# Shaping a nanobody against an aminotransferase's helices

The target, an aspartate aminotransferase family protein: MAAGLASLQAFDEDENLRINDLGQRLRKGFNQAFQQSGIKGQALGSGSLSNILFVEGEVANARQSFDSMLRAGEHSKLLHLLMLQKGIASASRLMYCTSTAMTEVEVTKAVTALHESLTELRPFLERDHPESLH

The starting binder, a nanobody: QVQLVESGGGLVQAGGSLRLSCAASGIIFEGYSVAWYRQDPGKQRALVARIFVFGGTIYDDSVKGRFTISRDNAKNTVHLQMNSLKPEDTAVYYCNALDFVRSLDYWGQGTQVTVSS

Backbone model:
Amino acid sequence: MAAGLASLQAFDEDENLRINDLGQRLRKGFNQAFQQSGIKGQALGSGSLSNILFVEGEVANARQSFDSMLRAGEHSKLLHLLMLQKGIASASRLMYCTSTAMTEVEVTKAVTALHESLTELRPFLERDHPESLH
Amino acid sequence: QVQLVESGGGLVQAGGSLRLSCAASGIIFEGYSVAWYRQDPGKQRALVARIFVFGGTIYDDSVKGRFTISRDNAKNTVHLQMNSLKPEDTAVYYCNALDFVRSLDYWGQGTQVTVSS
């Protein structure tokens, strides 16, 4: 059906824009959760993909990203598990994707889960990694 | 639009109790981190207690064991049970909800709590 195909194509383009917008909202919310918790970190990514790192500022290359993960290995693992405990699954450790099944409700849930998880992580950071705190 | 309305403040003698309530319209509290703040004259607002979406709570050290924050999702309200009140608890108390997605806070108008000795 020619009319049906044109409608499906337009719907697919609108849906891609929506999923990418949700991804941008997720990263914005994740970054705000870091600021509210007083923990040095950020969410980086594009489109539907977001990655959480315990480093501030520009990450210029893969080596910087990898070195950052090595330094934060234990508390990255703890944060990952705290997020899973709250029902927020990731594609890999601390990498999150938005999808067609999501709305703003799921984004809000993920962001609030991160804020709470960072708050729970803070005593560990105060003890073992005070350089990660503001 | 979004409104937070506090109630339950007033005058109480030291050792007494009050229960503050915060009712929301325009948002569903179940999906929000909600807090009570207090403000002393000439000072910035300070966190008293926060309840998180997934059940976590935090309290300022000065109120631990005396104050309890709780959530009633059916009524779209958050409460602060204030027991063993002291004159130092006298302040204006504010309800706050964080909207991380829109990058803004919602605040109520405040309710006065006065504890006489």

The site is a helical surface. At the start, the nanobody's CDR2 loop lies against target residues including K86, K109, T112 and E116. In CDR3, binder F100 sits between the helix carrying target Q32, A33 and Q36 and the one carrying V111 and H115, while binder R102 forms a salt bridge with target E104. Numbering runs sequentially along each chain, without an antibody scheme.

Structures and outcomes here are computed rather than measured, with each change judged by how a structure prediction model rates the interface. Every step starts from the best design so far, called the reference.

## CDR3 and the neighbouring CDR1

Step 1 makes the change L98Q in CDR3, and predicted affinity is far higher. The leucine rested against target Q36, whereas the glutamine has no lasting contact. The binder shifts: its V53 gains a backbone hydrogen bond to target E116 as G56 loses one, and its F54 reaches target T112. The benefit may come from this repositioning. L98Q enters the reference.

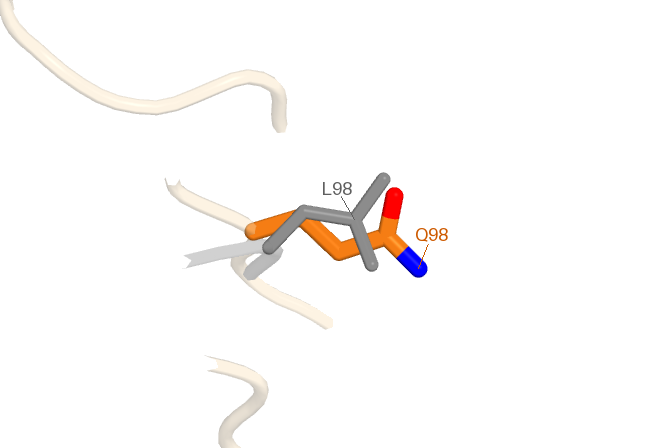
L98Q, with the old side chain gray and the new one orange; target residues, blue in close-ups, are too distant to appear here. Each close-up shows one of several predicted models, with close polar atoms joined by dashes; some don't hold up in repeat predictions, and the text doesn't count them.

Step 2 tries F100Y, also in CDR3. Predicted affinity is much lower. The phenylalanine nestles among target Q32, A33, Q36, V111 and H115, but with tyrosine the model cannot place the binder reliably. Burying a hydroxyl in this partly nonpolar spot may be costly. F100 stays.

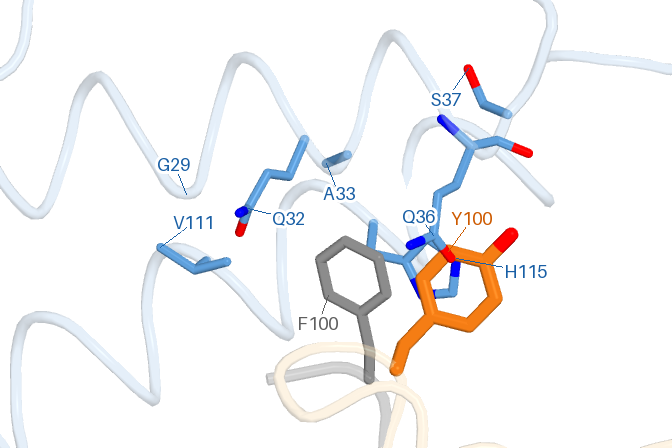
F100Y among target Q32, A33, Q36, V111 and H115.

In step 3, G31N in CDR1 lowers predicted affinity sharply. The glycine has no stable contact to lose, and the variant has no dependable pose, so contacts do not explain the drop. The reference is unchanged.

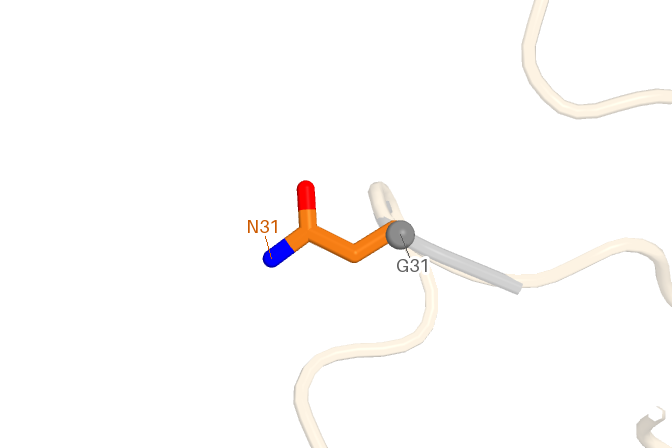
G31N, with no target residue near enough to draw.

## CDR2 and the surface around target E116

Step 4 combines F52I and F54H in CDR2 with F100Y, giving far lower predicted affinity. In the reference, binder F52 lies against target E116, T119 and E120, and binder F54 against target K86, K109, T112 and A113. The variant's placement is uncertain. F100Y was already damaging alone, so the other two changes cannot be judged here. None is kept.

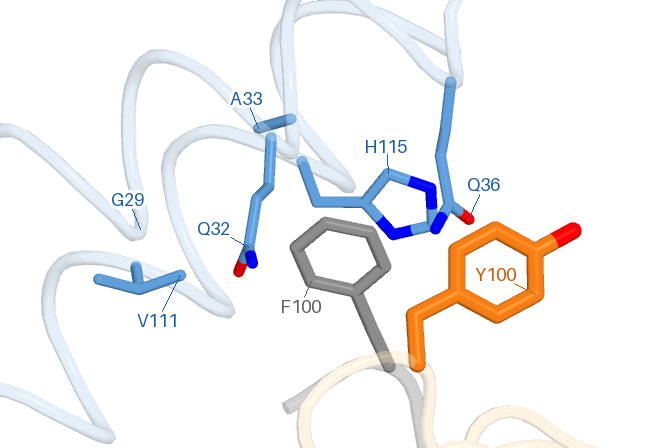
F100Y from the combined change, beside target Q32, A33, Q36, V111 and H115.

With I58E in step 5, predicted affinity is much lower. The isoleucine only grazes target T119, yet glutamate leaves the binder without a convincing pose. One possibility is that its negative charge is unwelcome near target E116 and E120. The reference retains I58.

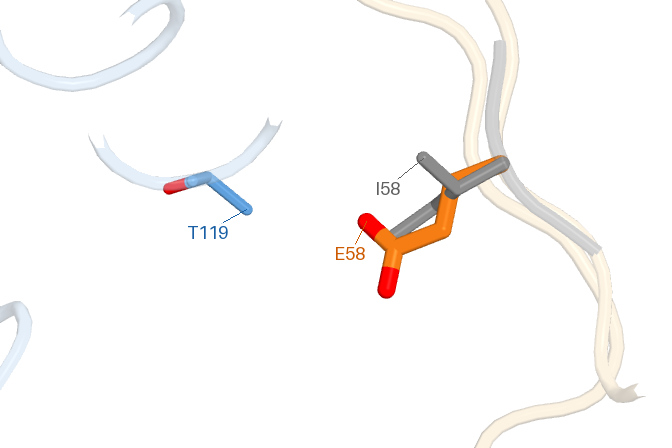
I58E next to target T119.

Step 6 brings V53P and G56T in CDR2 together with S103G in CDR3. Predicted affinity is higher. Where glycine 56 just brushed target E120, threonine presses against both E116 and E120 and hydrogen-bonds to them, with a backbone bond to E116 as well. A small hydroxyl-bearing side chain is a natural partner for these carboxylates.

Proline 53 keeps the valine's contact with target T112 but gives up its packing and backbone bond with E116. That glutamate instead gains packing from binder F54 and a backbone bond from G55. Binder position 103 has no consistent contact before or after. T56 is a plausible contributor, though the step cannot separate the three changes. All are carried forward.

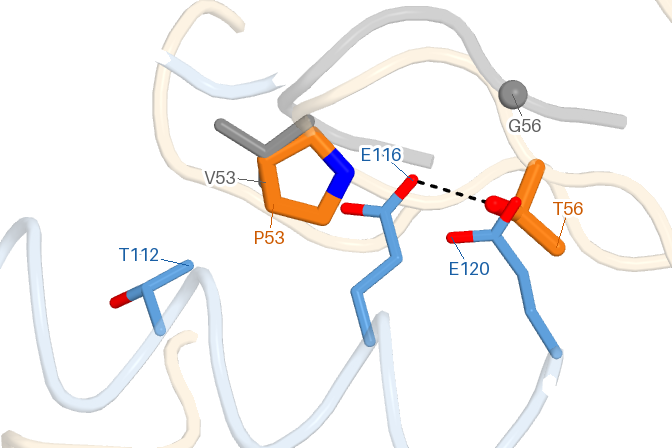
V53P and G56T with target T112, E116 and E120.

Step 7, F52W, sends predicted affinity far lower. Both rings touch target E116 and T119, so the contacts offer no explanation. The bulkier tryptophan may simply fit less comfortably, and F52 remains.

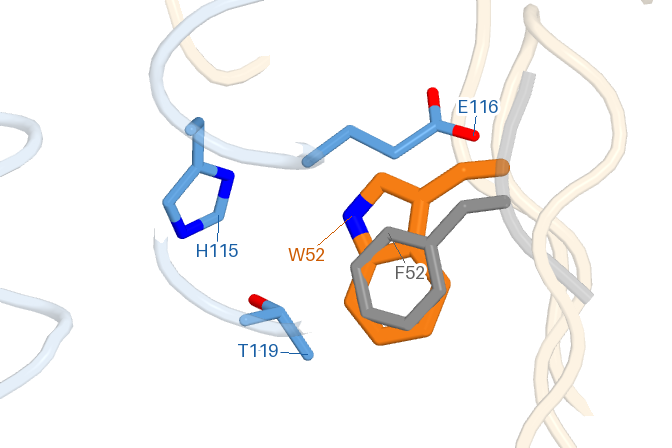
F52W beside target H115, E116 and T119.

For F54N, step 8, predicted affinity is much lower. The phenylalanine spreads across target K86, K109, T112, A113 and E116 and makes a backbone hydrogen bond to E116. With asparagine, no reliable arrangement emerges. A short polar group probably cannot replace a broad ring against alanine and the hydrocarbon stems of lysines. The change is dropped.

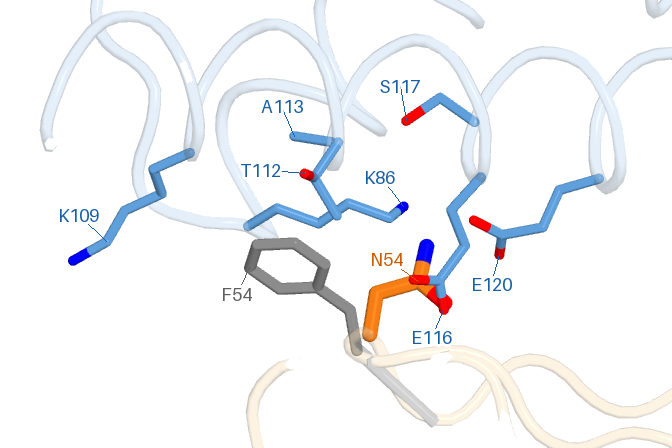
F54N with target residues including K86, K109, T112, A113 and E116.

Step 9 introduces G55Q, and predicted affinity is about the same. Either residue makes the backbone hydrogen bond to target E116, and the added side chain finds no new partner. The reference keeps glycine.

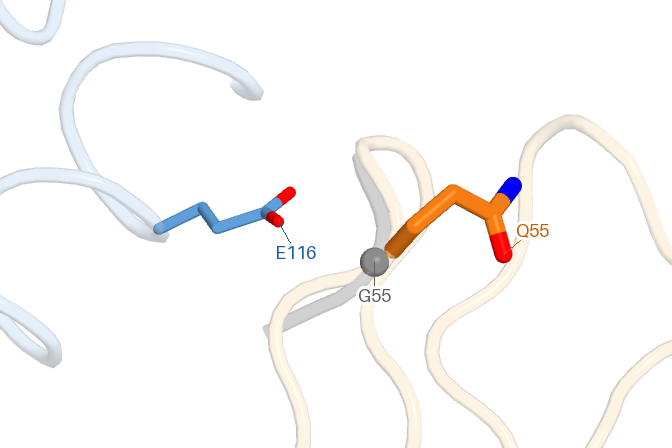
G55Q beside target E116.

F54A, in step 10, yields far lower predicted affinity. Alanine removes the ring that lay between target K86 and the helix bearing K109 and A113, and the pose becomes uncertain. Since small polar and small nonpolar replacements both fare badly, the ring's size and shape seem to matter. F54 stays.

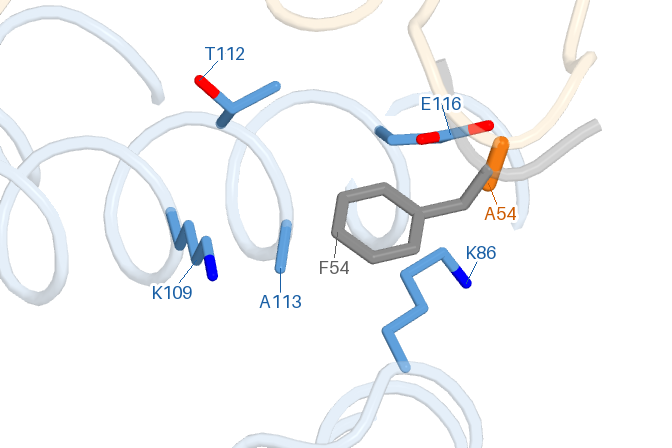
F54A facing target K86, K109, T112, A113 and E116.

## The loops along the helix from target V105 to E120

Step 11 returns to G31N, and this time predicted affinity is higher. The asparagine lightly touches target T108, where glycine had no regular contact, though that seems too little to explain the gain. The background differs from step 3 only by V53P, G56T and S103G, so those changes, singly or together, reverse this one's effect. N31 joins the reference.

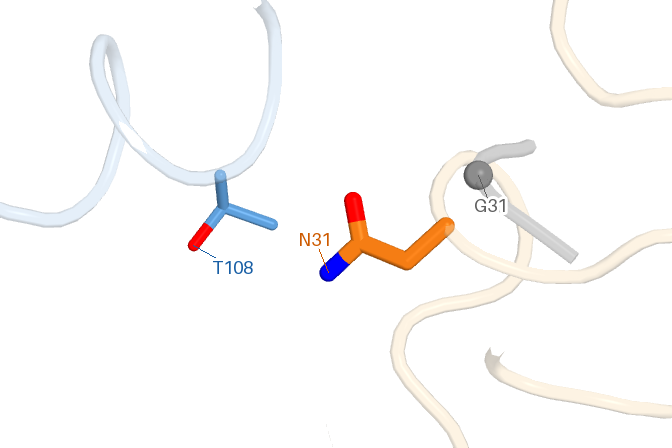
G31N near target T108.

Step 12 repeats F100Y on this reference. Predicted affinity is again far lower. The phenylalanine's seat among target Q32, A33, Q36, V111 and H115 gives way to an unresolved pose, suggesting that the hydroxyl is still a poor match. It is not kept.

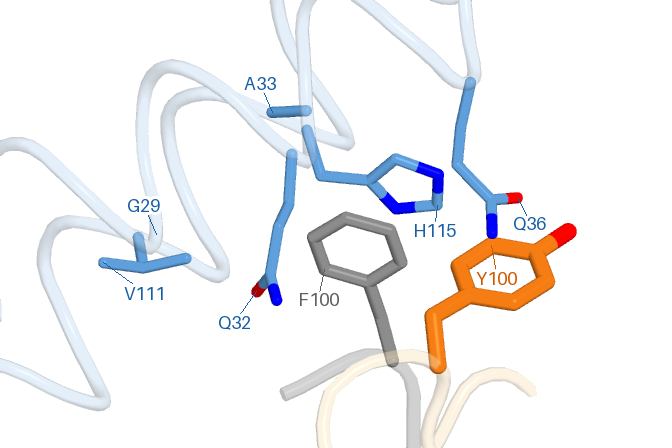
F100Y with target G29, Q32, A33, Q36, V111 and H115.

In step 13, T56R in CDR2 makes predicted affinity much lower. Arginine still lies against target E116 and E120 and keeps the backbone bond to E116, but loses threonine's side-chain hydrogen bonds to both. Binder F54 also leaves target T112, and new contacts from binder N31, Y32 and F52 evidently do not compensate. Hydrogen-bond geometry appears to count for more here than opposite charge, and T56 remains.

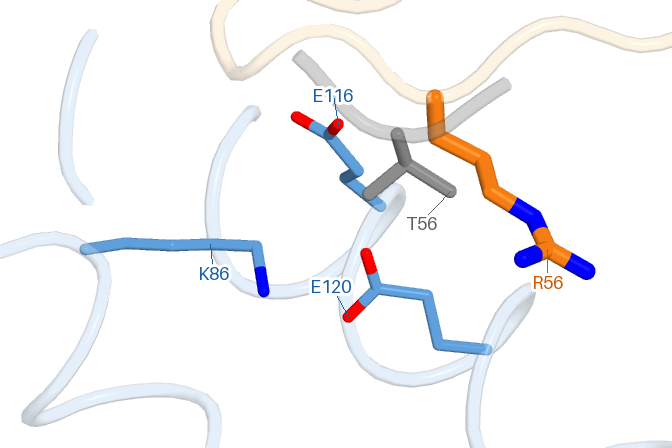
T56R with target K86, E116 and E120.

Step 14 is F100L in CDR3, for which predicted affinity is higher. Leucine keeps the ring's contacts with target Q32, A33, V111 and H115 while releasing Q36. The pose shifts to involve more of CDR1: binder I28 meets target V105, and binder N31 rests on target K109 and forms a backbone hydrogen bond with T112. Meanwhile, binder F54 loses target K109, T112 and A113. A smaller, still nonpolar residue may let the whole binder settle differently. L100 is adopted.

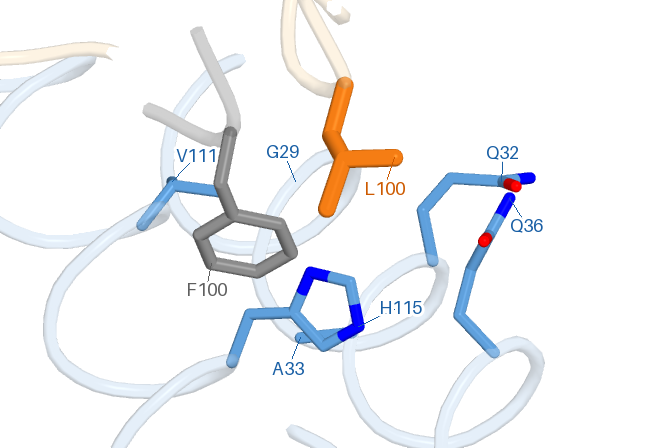
F100L amid target Q32, A33, Q36, V111 and H115.

Step 15 makes the same swap in CDR2, F52L, and predicted affinity is far lower. The reference's ring covers target H115, E116 and T119, while the leucine variant cannot be placed with confidence. Taken with F52W, this suggests a need for a flat ring of phenylalanine's size. F52 is retained.

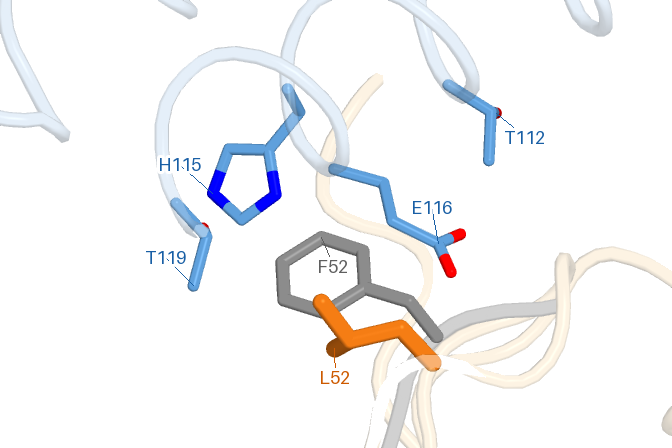
F52L near target T112, H115, E116 and T119.

With L100H in step 16, predicted affinity is lower. Histidine keeps contact with target H115 and adds a backbone hydrogen bond to Q36, but loses leucine's packing against Q32, A33 and V111. The binder moves, restoring the F54 contacts lost in step 14 and giving up the CDR1 contacts gained there. As with tyrosine, polarity seems ill suited to this spot. L100 stays.

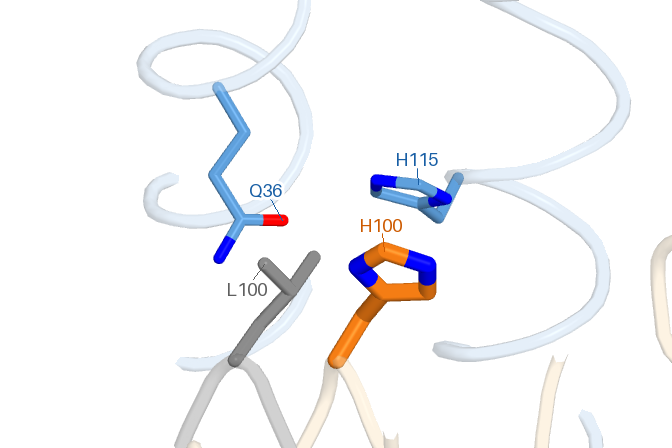
L100H beside target Q36 and H115.

## The whole interface

The best design is the reference from step 14, carrying G31N, V53P, G56T, L98Q, F100L and S103G. Its predicted affinity is far higher than the starting nanobody's, and its interface is modelled with confidence.

Its sequence: QVQLVESGGGLVQAGGSLRLSCAASGIIFENYSVAWYRQDPGKQRALVARIFPFGTTIYDDSVKGRFTISRDNAKNTVHLQMNSLKPEDTAVYYCNAQDLVRGLDYWGQGTQVTVSS

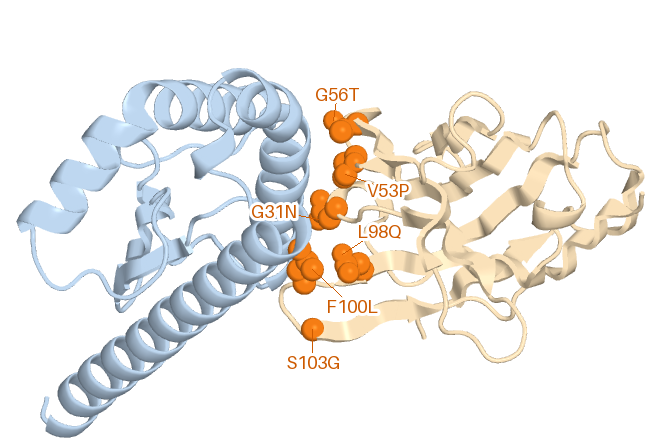
The final complex, with the target pale blue, the binder pale orange and side chains that differ from the start as orange spheres.

The predictions favor a CDR2 gathered around target E116, with backbone hydrogen bonds from binder positions 54, 55 and 56. They prefer phenylalanine at 52 and 54, and threonine over arginine at 56. Position 55 accepts glycine or glutamine. P53 and G103 belong to the best design but were never tested alone.

In CDR3, they favor a nonpolar residue at 100 against target A33 and V111, with leucine the best tried. Glutamine beats leucine at 98 and ultimately hydrogen-bonds to target Q36, while the unchanged binder R102 pairs with target E104. In CDR1, N31 ends up against target K109 and T112, but it helps only in the later background.

The changes to avoid, by these predictions, are tyrosine or histidine at 100, tryptophan or leucine at 52, small residues at 54, arginine at 56 and glutamate at 58.